The target was the coenzyme Q-binding protein COQ10 from Rhodospirillaceae, or possibly one domain of it. Its site combined a helical stretch, where nonpolar side chains lay among positively charged ones, with a neighbouring turn between strands and a short piece of loop.

Target sequence: MRQSVQRVVPHERERIFDLVADVESYPSFLPLWKAARIIGHTADGYRTRQSLGIGPAKLDFISHTALTFPDRIVVASQDGPMRSLRMEWGLETAGPGQCRAKLDLVVEVHSRMLQKLLQATYGEMAPRLITAFERRANAVARGEIPPPPSFVPNAGTDAAPVPPGDAGKRQSAGEER

The starting design, a 71-residue minibinder: QPFSDFSKAELKQVYRFAKKYYKYYKKNGGDDDFGNDDAFNYRIFKNALYQIKAAYLASGDDDDFDFDFDD

Predicted structure:
């Protein structure tokens, strides 16, 4: 299953980035996510143990996330039930307070039967994901839920994420630091 | 036509699989560990049953398989 969609949303790309990067929040607002836990950090992202539920069946796998703040998130897996999973977010400013969110989604599972069911049932998953994150961003903007943490990759450290609302500079390497 | 490359035997097999989850969500509303929308999951598997049935009927000959899954 392969999908590529884009849509303009009325939020800054940094906000959308932080929401997508907050993978452990997915079970609270995405219908298929049962669990998501960061189990390790890399120089530019993290590894996540995820559980998706389809009826009474659970799909458990480890994924790798690469973060390029503020404009790119790539999730990939070839673990467990996944022959190939790729989710690539591209975020561009589209005017004041607006973001063009592009999502490229590839979902290939080993089970031929489950693959066809996914194509028949979740064929519109990519636009639904963009809508879900837009709704989440709206709730943050209205003060109904707290803002997401500002995720900063840490190479081999246990440092906590930057607190929400901290507008401290997140700069490219080699600047002022 | 997401099932156009399935044989009639494969269509019967995937139909039984999808019907199992349809029945599960129809019976167990409110107990789903997905935590959000039993109507969402119920609708998804209901739509899958319709698509599989359509693919089976489009494959031609006399229908000898029971596709009744309505209330």
């Amino acid at each position: 299953m392969r999908q590529s969609v884009q849509r303009v949303v009325p939020h800054e790309r940094e906000r959308i980035f932080d929401l997508v990067a907050d993978v452990e929040s997915y079970p609270s607002f995405l219908p298929l996510w049962k669990a998501a836990r960061i189990i390790g950090h890399t120089a530019d992202g993290y590894r996540t143990r995820q559980s998706l539920g389809i009826g009474p069946a659970k799909l458990d796998f480890i994924s790798h996330t690469a973060l390029t703040f503020p404009d790119r998130i790539v999730v990939a897996s070839q673990d467990g039930p996944m022959r190939s999973l790729r989710m690539e977010w591209g975020l561009e400013t589209a005017g004041p307070g607006q973001c063009r969110a592009k999502l490229d989604l590839v979902v290939e599972v080993h089970s031929r039967m489950l693959q066809k069911l996914l194509q028949a049932t979740y064929g519109e998953m990519a636009p639904r994901l963009i809508t879900a994150f837009e709704r989440r961003a709206n709730a943050v903007a209205r003060g109904e839920i707290p803002p997401p943490p500002s995720f900063v990759p840490n190479a081999g450290t246990d440092a906590a994420p930057v607190p929400p609302g901290d507008a401290g500079k997140r700069q490219s390497a080699g600047e002022e630091r | 036509q997401p099932f156009s490359d399935f044989s009639k035997a494969e269509l019967k097999q995937v139909y039984r699989f999808a019907k199992k989850y349809y029945k599960y969500y129809k019976k167990n509303g409110g107990d789903d560990d997905f935590g959000n929308d039993d109507a969402f999951n119920y609708r998804i598997f209901k739509n899958a049953l319709y698509q599989i049935k359509a693919a089976y009927l489009a494959s031609g000959d006399d229908d000898d398989f029971d596709f009744d899954f309505d209330d």

On the target, the helical stretch ran from Arg112 to Arg128, the turn and its flanking strand residues from Ile54 to Ala57, and the loop contributed Pro31 and Leu32. The binder laid its N-terminal loop along target Arg112, Lys116 and Ala120. Its first helix covered target Met113, Leu117 and the turn, while its second reached target Thr121, Tyr122 and Arg128.

All structures and binding effects described here were predicted by computation, and none was measured. A script chose the replacements, making each step on the running best.

## Step 1: E10W

Glu10, in the binder's first helix, formed a salt bridge with target Arg112 and was replaced with tryptophan. Predicted affinity fell, and the starting design remained the running best. The variant could not be placed reliably on the target, so its contacts were unknown. Trading a charge pair for a bulky neutral ring was a plausible cause.

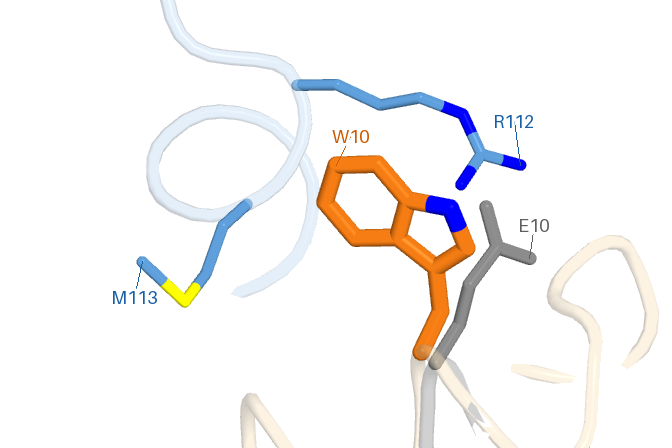
E10W overlaid on the earlier pose, with the old side chain in gray, the new one in orange, and target Arg112 and Met113 in blue. The close-ups each come from a single predicted structure, whose polar contacts are dashed; only those that persist from model to model count as bonds in the text.

## Step 2: P2I

Isoleucine replaced Pro2, which rested against target Ala120 from the binder's N-terminal loop. The modelled interaction got stronger, and P2I was carried forward. Ile2 touched target Lys116, Gln119 and Ala120, and its backbone hydrogen-bonded to Lys116. Removing the proline ring frees the backbone and restores its amide hydrogen, which may have let the loop settle along the target helix.

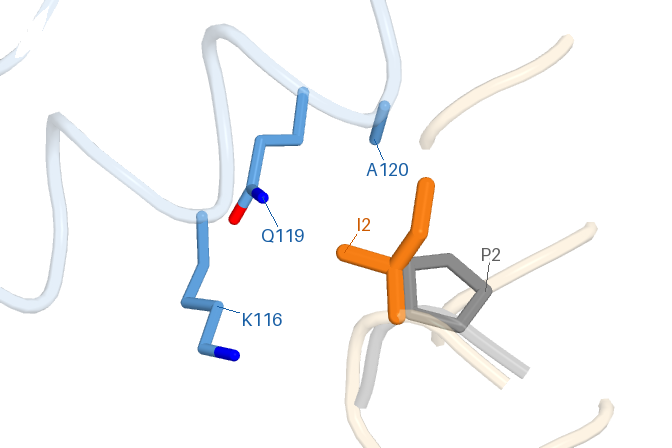
P2I beside target Lys116, Gln119 and Ala120.

## Step 3: Y21V

In the running best, Tyr21 of the binder's first helix contacted target Ile54, Pro56 and Leu117. It was changed to valine. Predicted affinity rose sharply, making this the new running best. Val21 sat against target Ile54 and Gly55. A compact nonpolar side chain probably fitted the turn better than a long aromatic one, since glycine allows a close approach to the backbone.

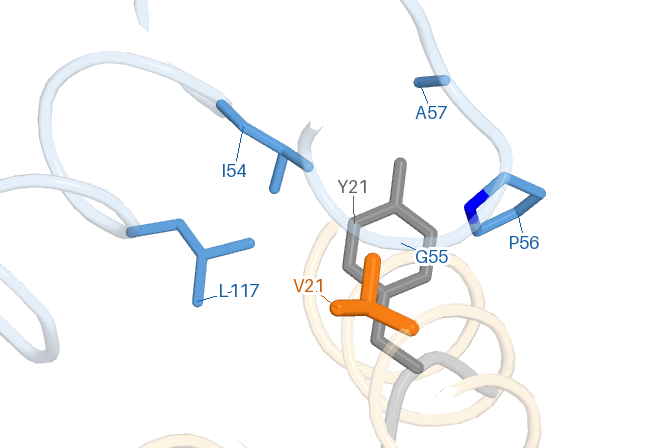
Y21V with target Ile54, Gly55, Pro56, Ala57 and Leu117.

## Step 4: N41F

Asn41, in the binder's second helix, hydrogen-bonded to target Tyr122 and was exchanged for phenylalanine. The result was expected to be a weaker binder and was dropped. Phe41 lay against target Pro31 and Tyr122, while binder Asp37 gained contact with Pro31 and a salt bridge to target Arg128. These additions apparently did not make up for the hydrogen bond, which a phenyl ring could not reproduce.

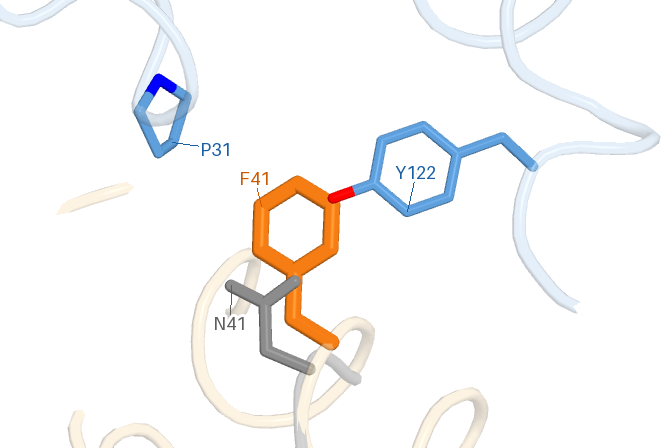
N41F near target Pro31 and Tyr122.

## Step 5: F3D/I44L

Two binder residues changed together: Phe3, which leaned on target Lys116 and Ala120, became aspartate, and Ile44, against target Thr121 and Tyr122, became leucine. The modelled interface deteriorated severely, so neither was kept. No dependable placement emerged. Aspartate would remove a broad nonpolar surface from the loop, and leucine would reshape the second helix's contact, but the two effects could not be separated.

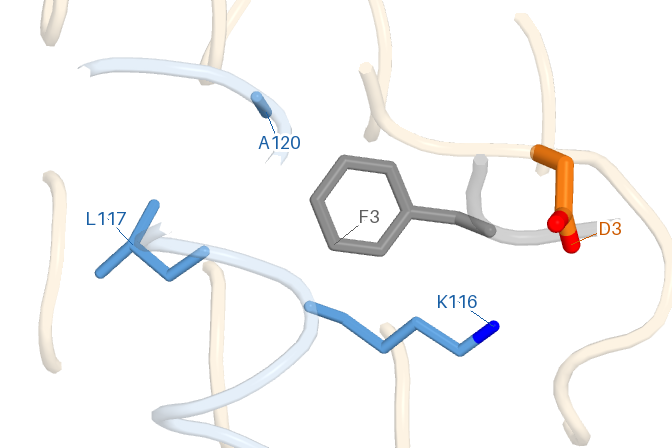
F3D superimposed on the earlier pose, with target Lys116, Leu117 and Ala120.

## Step 6: F45H

From the binder's second helix, Phe45 spanned target Ile54, Leu117, Thr121 and Tyr122. With histidine in its place, predicted binding was essentially unchanged, and the running best kept phenylalanine. His45 lost the first two contacts, retained the others and hydrogen-bonded to Tyr122. The polar gain may have roughly offset the lost hydrophobic contact.

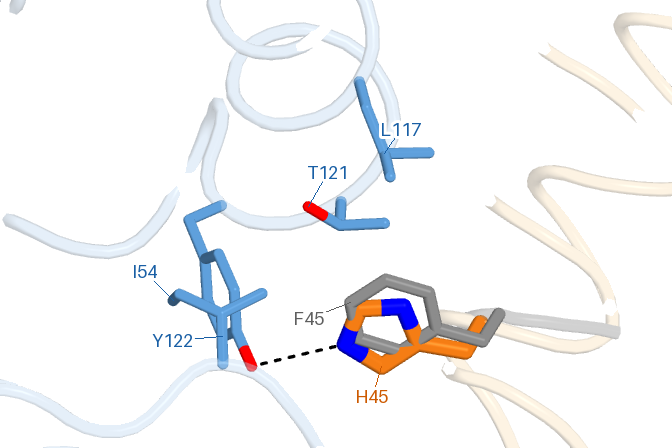
F45H among target Ile54, Leu117, Thr121 and Tyr122.

## Step 7: D33I

Asp33, in the loop between the binder's helices, only grazed target Pro31, Tyr122 and Arg128. Its replacement with isoleucine left predicted affinity about level and was not adopted. Ile33 nevertheless contacted target Leu32, Tyr122 and Met125 and made a main-chain hydrogen bond with Leu32, while binder Asp32 formed a salt bridge with target Arg128. The contacts did not explain the lack of benefit.

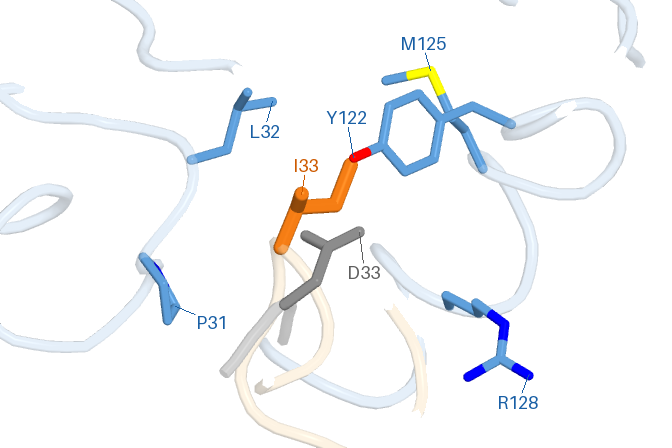
D33I with target Pro31, Leu32, Tyr122, Met125 and Arg128.

## Step 8: F17Q

Glutamine took the place of Phe17, which met target Ala57, Met113 and Leu117 from the binder's first helix. The modelled interaction was about as strong as before, and Phe17 stayed. Gln17 still reached Met113 and Leu117, but the binder shifted. Its Ile2 and Phe3 lost contact with target Lys116, and Ile2 also left Ala120. In exchange, binder Asp5 and Glu10 made new polar interactions with Lys116, and binder Phe6 reached target Gln119. This rearrangement may have compensated for the missing ring.

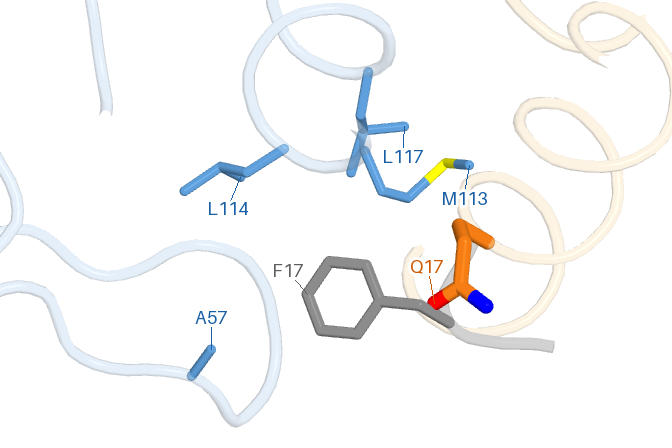
F17Q facing target Ala57, Met113, Leu114 and Leu117.

## Step 9: K20F

Lys20 of the binder's first helix, in marginal contact with target Pro56, became phenylalanine. Predicted binding hardly moved, and the running best stood. The new ring rested on Pro56, binder Phe17 traded target Ala57 for Ile54, and binder Phe40 picked up target Met125. Aromatic rings often pair well with proline, but this contact was perhaps too peripheral to matter.

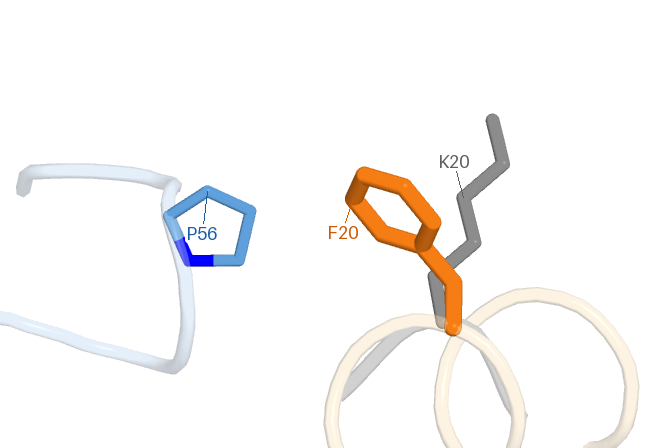
K20F next to target Pro56.

## Step 10: D32A

The binder's loop residue Asp32, which just brushed target Pro31, was trimmed to alanine. Predicted affinity held steady, and the replacement was left behind. Ala32 had no persistent partner on the target, although binder Asp37 gained a salt bridge to target Arg128. The carboxylate at position 32 seemed to contribute little.

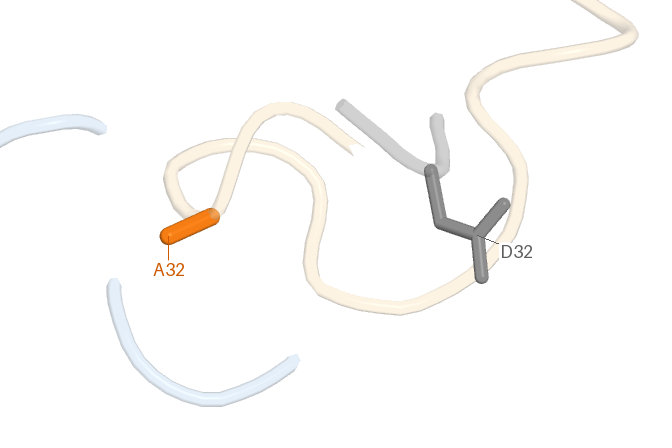
D32A with the old binder overlaid on the new pose and no target residue near enough to draw.

## Step 11: F3M

Binder Phe3, lying against target Lys116 and Ala120, was now changed on its own, to methionine. Predicted binding was greatly reduced, so phenylalanine was retained. The variant had no trustworthy bound arrangement. Because methionine is also nonpolar, the loss suggested that the position needed the flat, rigid ring, perhaps to anchor the loop. Loss of that ring could also have contributed in step 5.

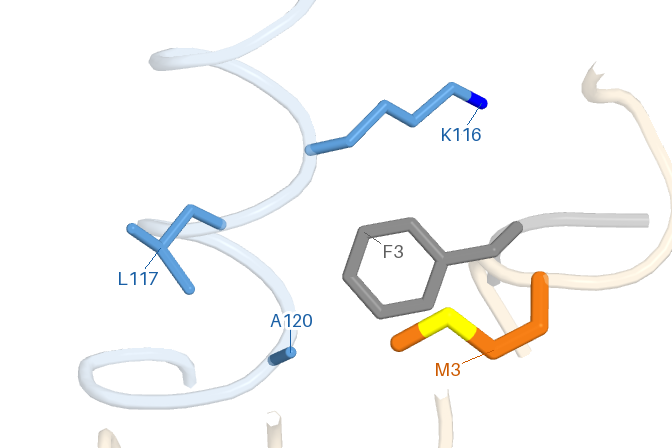
F3M laid onto the earlier pose, beside target Lys116, Leu117 and Ala120.

## Step 12: F6I/Y24N

Isoleucine replaced binder Phe6, which touched target Arg112, Met113 and Lys116, and asparagine replaced binder Tyr24, which covered target Gly55 and Pro56. The modelled interaction got weaker, and the pair was discarded. Ile6 kept Arg112 and Lys116, Asn24 made no lasting contact, and binder Asp37 reached target Pro31. Uncovering the turn was a plausible cost, though the isoleucine could also have been responsible.

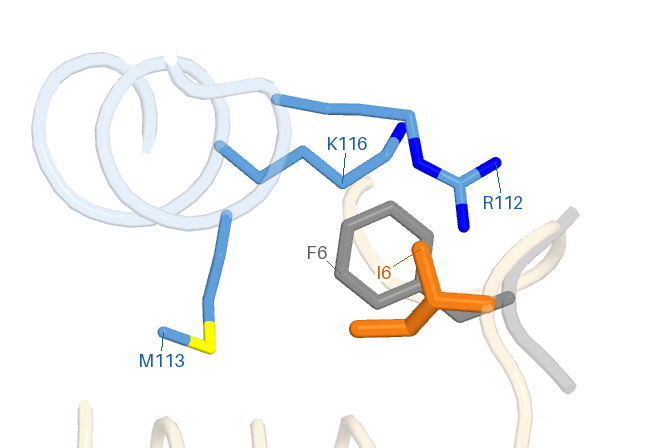
F6I with target Arg112, Met113 and Lys116.

## Step 13: D5W/F17M

Binder Asp5 formed salt bridges with target Arg112 and Lys116, plus a backbone hydrogen bond to Arg112, while binder Phe17 contacted target Ala57, Met113 and Leu117. They became tryptophan and methionine, respectively. Predicted affinity fell steeply, and the running best was kept. The variant's position on the target was too uncertain to read contacts from. Since position 17 had tolerated glutamine, suspicion fell on the lost Asp5 charge, but neither replacement was tried alone.

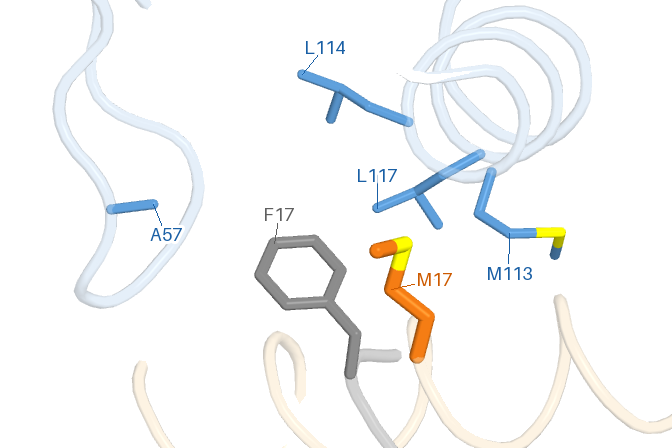
F17M near target Ala57, Met113, Leu114 and Leu117.

## Step 14: D32E/N41D

Binder Asp32, at the fringe of target Pro31, was lengthened to glutamate, and binder Asn41, the hydrogen-bond partner of target Tyr122, became aspartate. This variant was expected to be a much weaker binder and was set aside. Neither new residue held a stable contact, and binder Phe40 came away from target Arg128. Aspartate adds a charge and lacks asparagine's donor group. Together with steps 4 and 10, that made position 41 the likelier cause, without proving it.

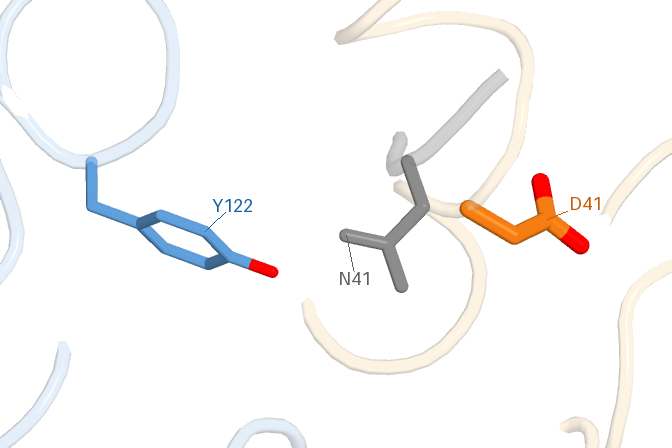
N41D beside target Tyr122.

## Step 15: F6L/N36T

Binder Phe6, against target Arg112, Met113 and Lys116, became leucine, while Asn36, a binder loop residue with no regular target contact, became threonine. Predicted binding was improved, and both entered the running best. Leu6 touched Arg112 and Lys116, and Thr36 remained unengaged. Binder Glu10, Phe17 and Asp37 gained contacts with target Met113, Ile54 and Pro31, respectively. The binder may have seated more closely, but neither replacement could be credited alone.

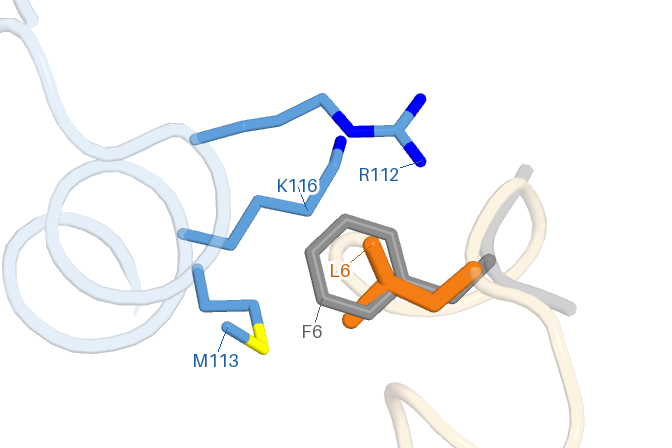
F6L alongside target Arg112, Met113 and Lys116.

## The resulting design

The best design overall carried P2I/F6L/Y21V/N36T. Its predicted binding was far stronger than that of the start, and its interface was modelled with confidence.

Final sequence: QIFSDLSKAELKQVYRFAKKVYKYYKKNGGDDDFGTDDAFNYRIFKNALYQIKAAYLASGDDDDFDFDFDD

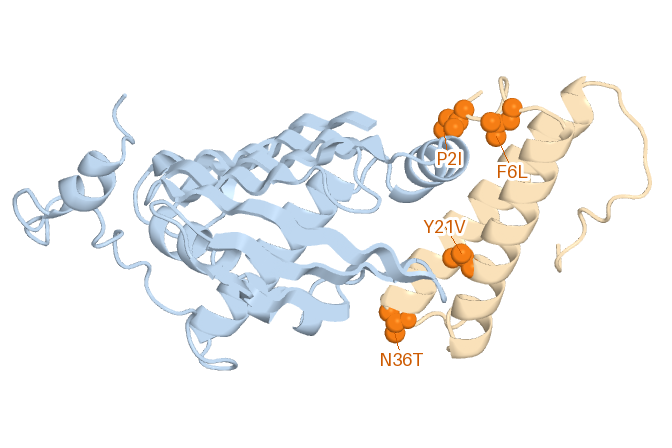
The whole final complex, with the target in pale blue, the binder in pale orange and the side chains that differ from the start as orange spheres.

In the binder's N-terminal loop, the predictions favoured isoleucine at position 2 and phenylalanine at 3, lying along target Lys116 and Ala120. Leucine at 6 was favoured in combination with threonine at 36. Acidic residues at 10 and, less certainly, 5 suited target Arg112 and Lys116. In the first helix, the largest predicted gain came from a compact valine at 21 against target Ile54 and Gly55. Binder Tyr24 and Tyr25 stayed over the turn, and binder Val14 and Phe17 over target Leu117, though 17 accepted glutamine. In the second helix, the predictions favoured a neutral amide at 41 to hydrogen-bond with target Tyr122, surrounded by binder Phe40, Ile44 and a ring at 45.

They argued against methionine at 3, tryptophan in place of the salt-bridging acids, and phenylalanine or probably aspartate at 41. Extra hydrophobic contacts at the margins, from binder positions 20 and 33, brought no predicted benefit.